Side-chain requirements for a minibinder to a YCII-related domain

The YCII-related domain-containing protein from Chlorellaceae presents a chemically mixed site, where aliphatic side chains and a tryptophan lie among carboxylates and lysines. A binder must cover nonpolar surface without stripping water from charged groups that it cannot pair.

Target sequence: MQASAASGNTYHVLQYKFVPDMETKRAPVRQAHLDYLKNLADEKKLAMGGALVEPLDSSLLIFRNISKEEVEKIAVEDPYTKGDLVAEWTVRRYMRVVGDAE

Starting minibinder, 74 residues: SPEKYSDELVQSVIDQIVRKSKKIVELKAELKEAEAKGDKAKAKVKELKEEIEINENMFVLYKELLIRMEKANA

This is the structural model for those sequences.
């Protein structure tokens, strides 16, 4: 039971699948999304966030020390989701084996 | 702890379900108009069908989330 990860941190991965033509469609809401992510990083909740490019079709956001339910809230309230730019999202628990994402 | 989802989040998910329902109705009306134009609108028909599918999938995602939230909050 107490053989937990070396850091003691817990992680969840939020994955977005974007709509077609994301680069164009995101323009009116992109800054709001970046500000949203910056706040989550400042709160130490978002450990790493980015998009897969060439093509720009998905995002991978790694959260730490917050519940699956809180990550689901983050997804629902994201300007990208509210702006109809997300075709699908999933949240899964993530076991950090290597790397410092503290 | 027995409650995992706030009332505000539950309402936000309900609002998304309603918004997606309205969007799907609008897109289906546009699809009907585009289909009436025949081959001239073939690309538009394909785009609308893809957009409808995306919105229907997200509608289902939010409905399933609402069910889980209701069970967690019960």

All structures and binding effects here are inferred by computation, not measured. Each mutant derives from the parent sequence, meaning the best design at that point, and is compared with it. Target residues are labelled as such; all others belong to the binder.

1. Relative to the parent sequence, M58E/R68H greatly weakens the predicted association. In the parent's second helix, M58 rests on target A87 and R68 forms a salt bridge with target E72. The mutant cannot be placed reliably, perhaps because a carboxylate now faces a nonpolar patch while the short, mostly neutral histidine replaces arginine poorly.

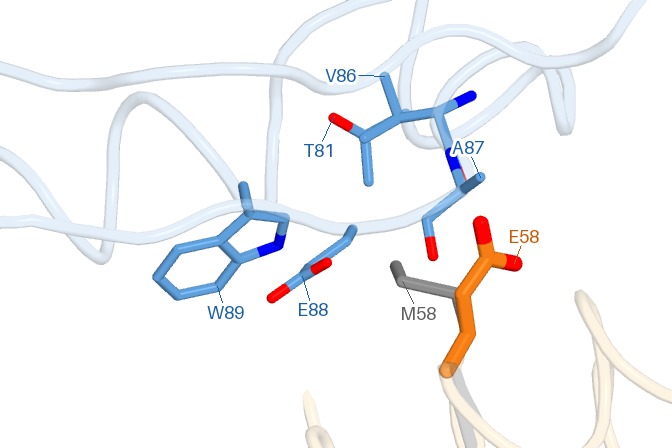
M58E laid onto the parent's pose near target V86, A87 and W89, with the old side chain gray, the new one orange and target residues blue. Here and below, any dashes link polar atoms that lie close in one sampled model; the description keeps to bonds found in a majority of the models.

2. With Y5L/L65Q in place, the modelled target is engaged less well. Leucine in the binder's N-terminal loop still touches target E69 but lacks the tyrosine's hydrogen bond to target E72, while Q65 sets a polar amide against target W89. L9 and V13 also leave target V76, so either substitution may unsettle the first helix.

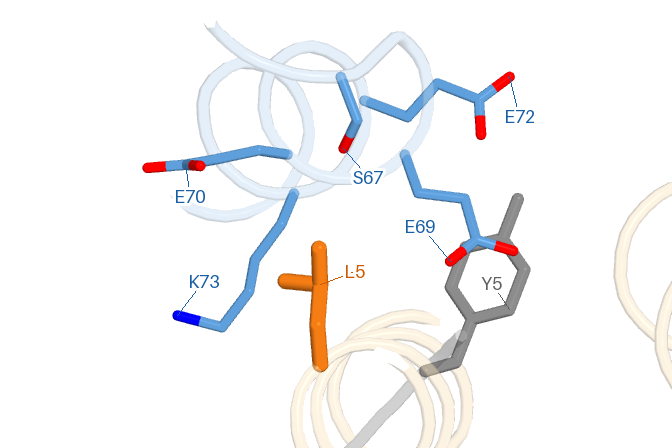
Y5L beside target E69, E70 and E72.

3. I read K4I/R68M as a loss for predicted binding. I4 reaches target E69, where lysine had no steady partner, but M68 gives up the salt bridge to target E72. The added packing apparently does not repay the lost charge.

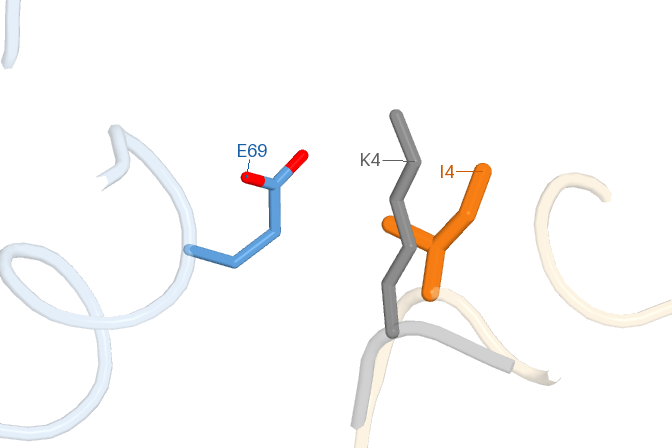
K4I beside target E69.

4. Owing to L9K/R19N, the computed complex weakens sharply, and no dependable pose emerges. In the parent, L9 lies against target K73 and V76, while R19 bonds to the backbone of target K82 and pairs with target D84. The substitutions plausibly disturb both attachments of the first helix.

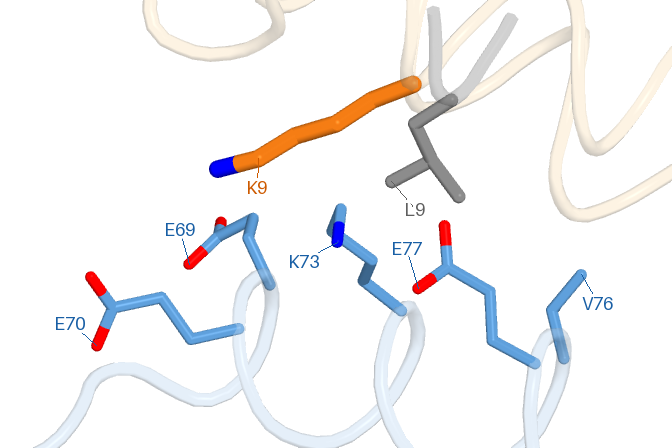
L9K among target E70, K73 and V76.

5. The L9K/K20L mutant seems, by prediction, to bind far less strongly than the parent sequence. Again its placement is uncertain. Lysine brings charge to the nonpolar contact with target V76, and leucine cannot reproduce the salt bridge from K20 to target D84.

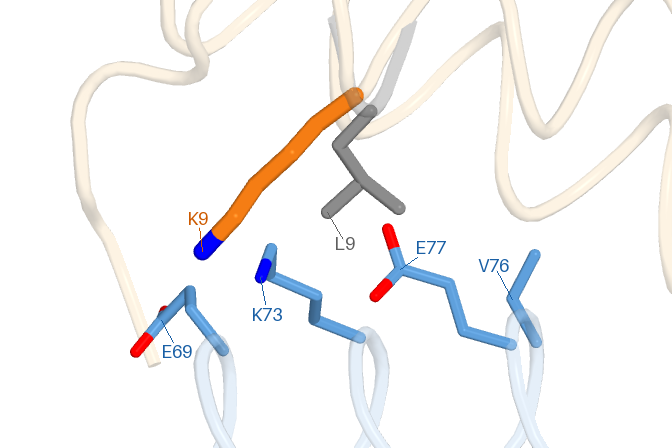
L9K laid onto the parent's pose near target K73 and V76.

6. Compared with the parent sequence, K4Y/K20R leaves the predicted association about the same and is not retained. Y4, like the lysine before it, finds no steady partner. R20 preserves the salt bridge to target D84, suggesting that either cation serves.

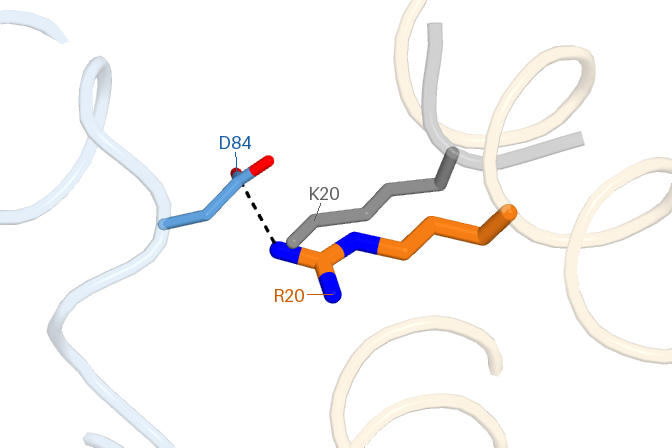
K20R beside target D84.

7. With L61M/Y62I in place, the target is expected to be engaged about as well as before, and the parent stands. Methionine maintains the contact with target W89. I62 has no steady partner, but Y62 only grazed target V76 and T81, so there was probably little to lose.

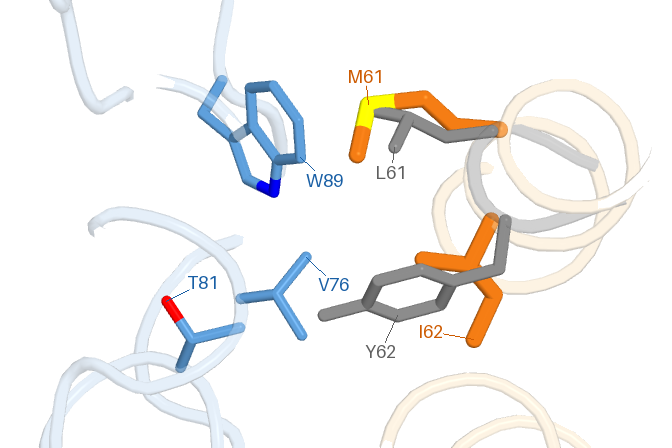
L61M/Y62I near target V76, T81 and W89.

8. As I see it, L9K/Y62F is a loss for modelled binding. K9 pairs with target E70 and still touches target K73, but abandons target V76. F62 and M58 now meet target W89, while L65 moves off it. All three mutants carrying L9K fare poorly, which implicates the lysine without isolating it.

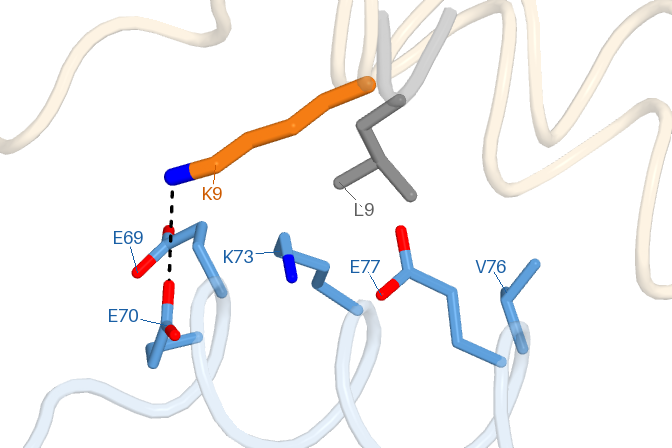
L9K near target E70, K73 and V76.

9. Under L9M/L65M, the computed complex stays about as stable as before, and neither substitution is kept. Both methionines preserve the leucines' contacts and extend to target E72, with M65 also reaching target V76. Flexible nonpolar chains appear tolerated, although the approach of E8 to the like-charged target E77 may offset any benefit.

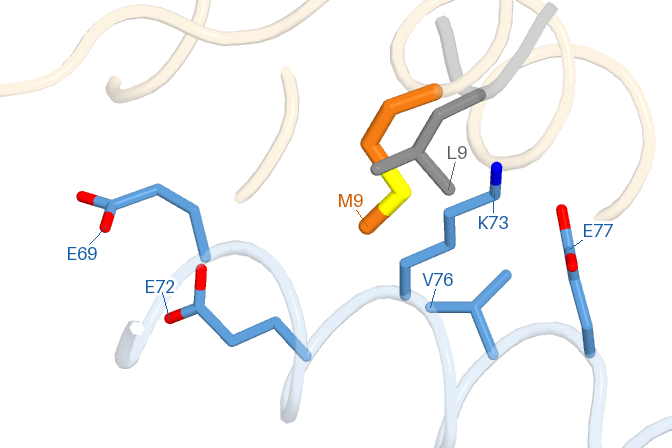
L9M among target E72, K73 and V76.

10. It seems from the prediction that N55S/M58L binds more strongly, and it becomes the parent sequence. Position 55 has no steady target contact before or after, and L58 sits on target A87 as methionine did. The contacts do not explain the gain, though leucine's lower flexibility could contribute.

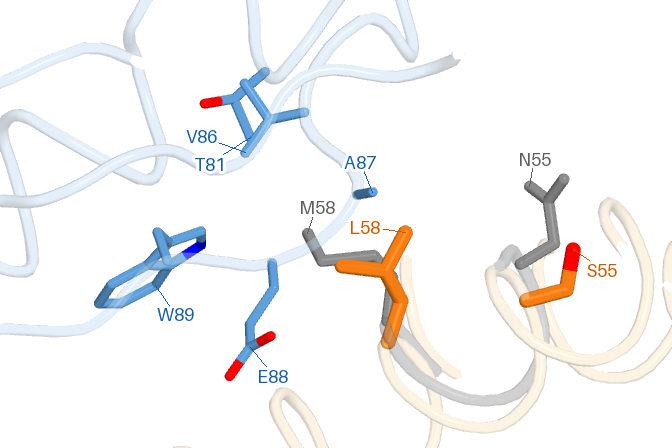
N55S/M58L with target V86, A87 and W89.

11. Relative to this new parent, L61F/L65H greatly weakens the predicted association. Both rings meet target W89, as the leucines did, but Y5 loses its hydrogen bond to target E72, and L9 and V13 leave target V76. New polar contacts from S6 and E8 apparently fail to compensate. The polar imidazole may suit this patch poorly.

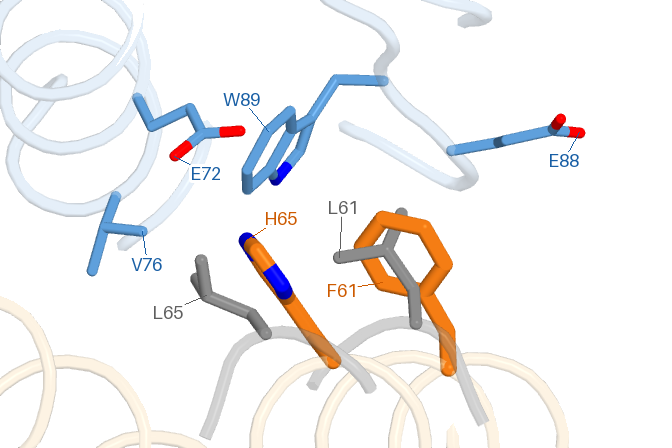
L61F/L65H near target E72, V76 and W89.

12. With L61E/L65A in place, the modelled target is engaged far less well. Neither position holds target W89 any longer, the binder shifts, and Y5 and R68 lose their bonds to target E72. A carboxylate and a methyl group presumably cannot cover the indole as two leucines do.

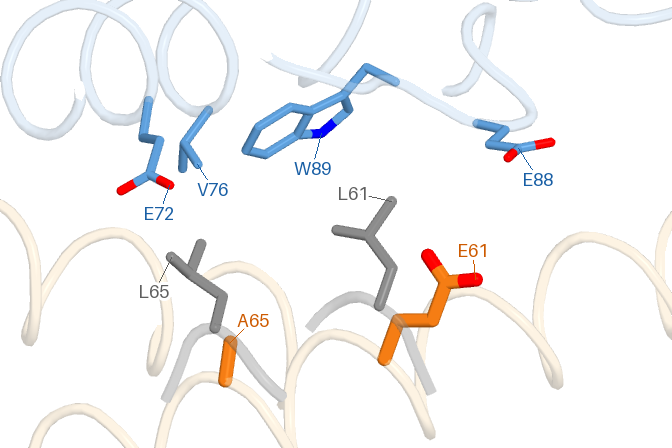
L61E/L65A near target E88 and W89.

13. I take E50T/L61F to be a gain for predicted binding, and both substitutions are carried forward. T50, like the glutamate, only brushes target P20, while F61 offers target W89 an aromatic face in place of leucine. Elsewhere, K4 pairs with target E69 and K23 with target D84. Credit cannot be divided, but the result points to L65H, alone or beside F61, as the liability in mutant 11.

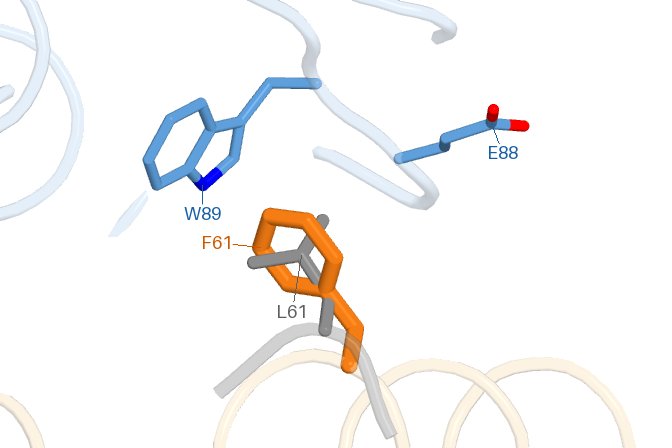
L61F beside target E88 and W89.

14. Owing to K23S/L65V, the computed complex weakens greatly. Serine forfeits the salt bridge to target D84. Valine still touches target W89 but is shorter than leucine and less suited to a helix, which may help explain why K4 leaves target E69 and V13 leaves target V76.

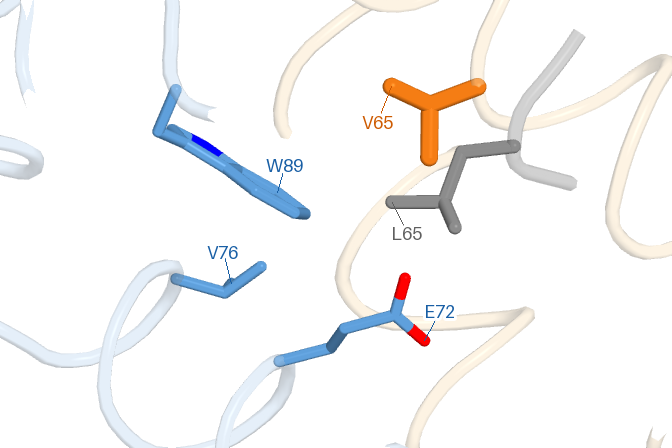
L65V near target E72, V76 and W89.

15. The I54V/L65Y mutant appears in the model to bind far less strongly than the parent sequence. V54 retains the contact with target A87. Y65 stays on target W89 and hydrogen-bonds to target E72, but Y5 loses its own bond to that glutamate and K4 releases target E69. The larger ring may displace the loop.

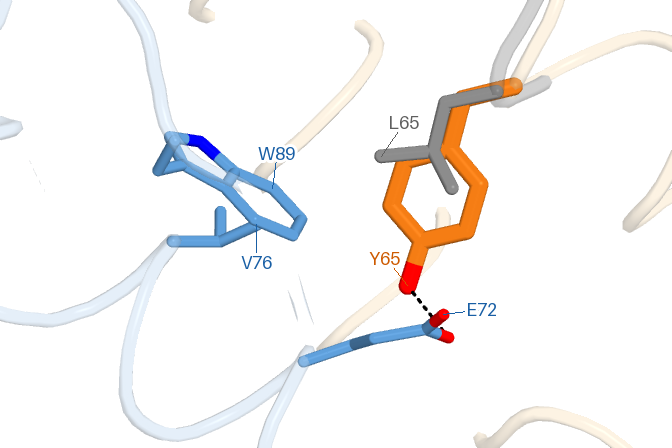
L65Y with target E72, V76 and W89.

16. Against the parent sequence, F61H/R68M weakens the predicted association. Histidine gives target W89 a smaller, more polar ring. M68 relieves the proximity of like charges at target K68 but sacrifices the salt bridge to target E72, and K4 again leaves target E69. Either substitution could be responsible.

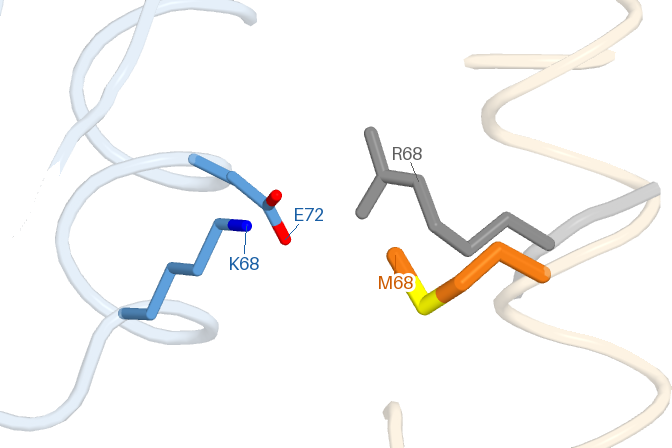
R68M beside target K68 and E72.

17. With S12A/I54L in place, the target is expected to be engaged far less well. Position 12 still only skims target V76, and L54 keeps target A87 while adding target V19. These contacts leave so large a loss unexplained.

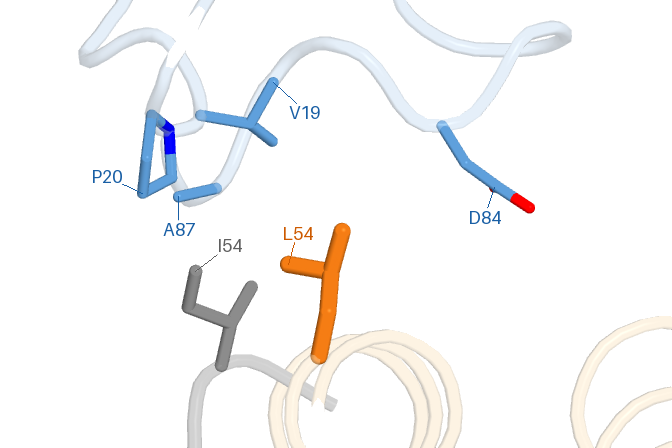
I54L among target V19, P20 and A87.

18. In my reading, L9F/Q16M is a gain for predicted binding, and the pair is retained. F9 keeps the leucine's contacts with target K73 and V76 and extends to target E72, whereas M16, like the glutamine, remains marginal. R19 regains its hydrogen bond to the backbone of target K82, although V13 leaves target V76. Broader nonpolar coverage of the target helix is a plausible cause, but neither substitution is tested alone.

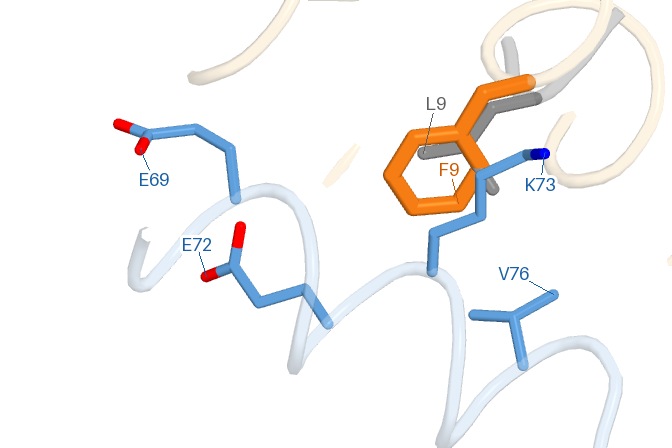
L9F among target E72, K73 and V76.

The best design overall is mutant 18, which carries L9F/Q16M/E50T/N55S/M58L/L61F relative to the start. It is predicted to bind far better than the starting design, with a confidently modelled interface.

Final sequence: SPEKYSDEFVQSVIDMIVRKSKKIVELKAELKEAEAKGDKAKAKVKELKTEIEISENLFVFYKELLIRMEKANA

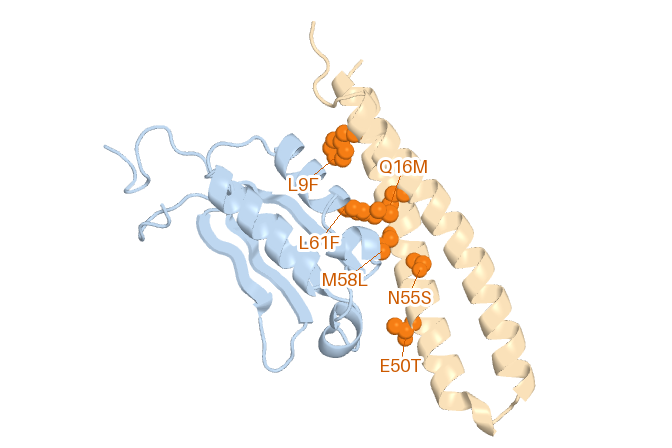
The final complex, with the target pale blue, the binder pale orange and side chains that differ from the start as orange spheres.

The predictions favor a nonpolar core bordered by cations. In the core, F9 covers target E72, K73 and V76, I54 and L58 rest on target A87, and T50 meets target P20. F61, Y62 and L65 gather around target W89, with Y62 adding a hydrogen bond. Phenylalanine at 9 and 61 and leucine at 58 each accompany a gain, always with a second substitution. Position 65 appears to need leucine or methionine, and isoleucine is the safest choice at 54.

At the border, the models favor R19, K20 and K23 around target D84, K4 beside target E69, and Y5 bonded to target E72. Every mutant that replaces R68 fares worse, although its salt bridge is not among the final design's steady contacts. The predictions argue against charge at 9, 58 or 61, against polar, small, β-branched or aromatic side chains at 65, and against removing the cations that pair with the target's carboxylates.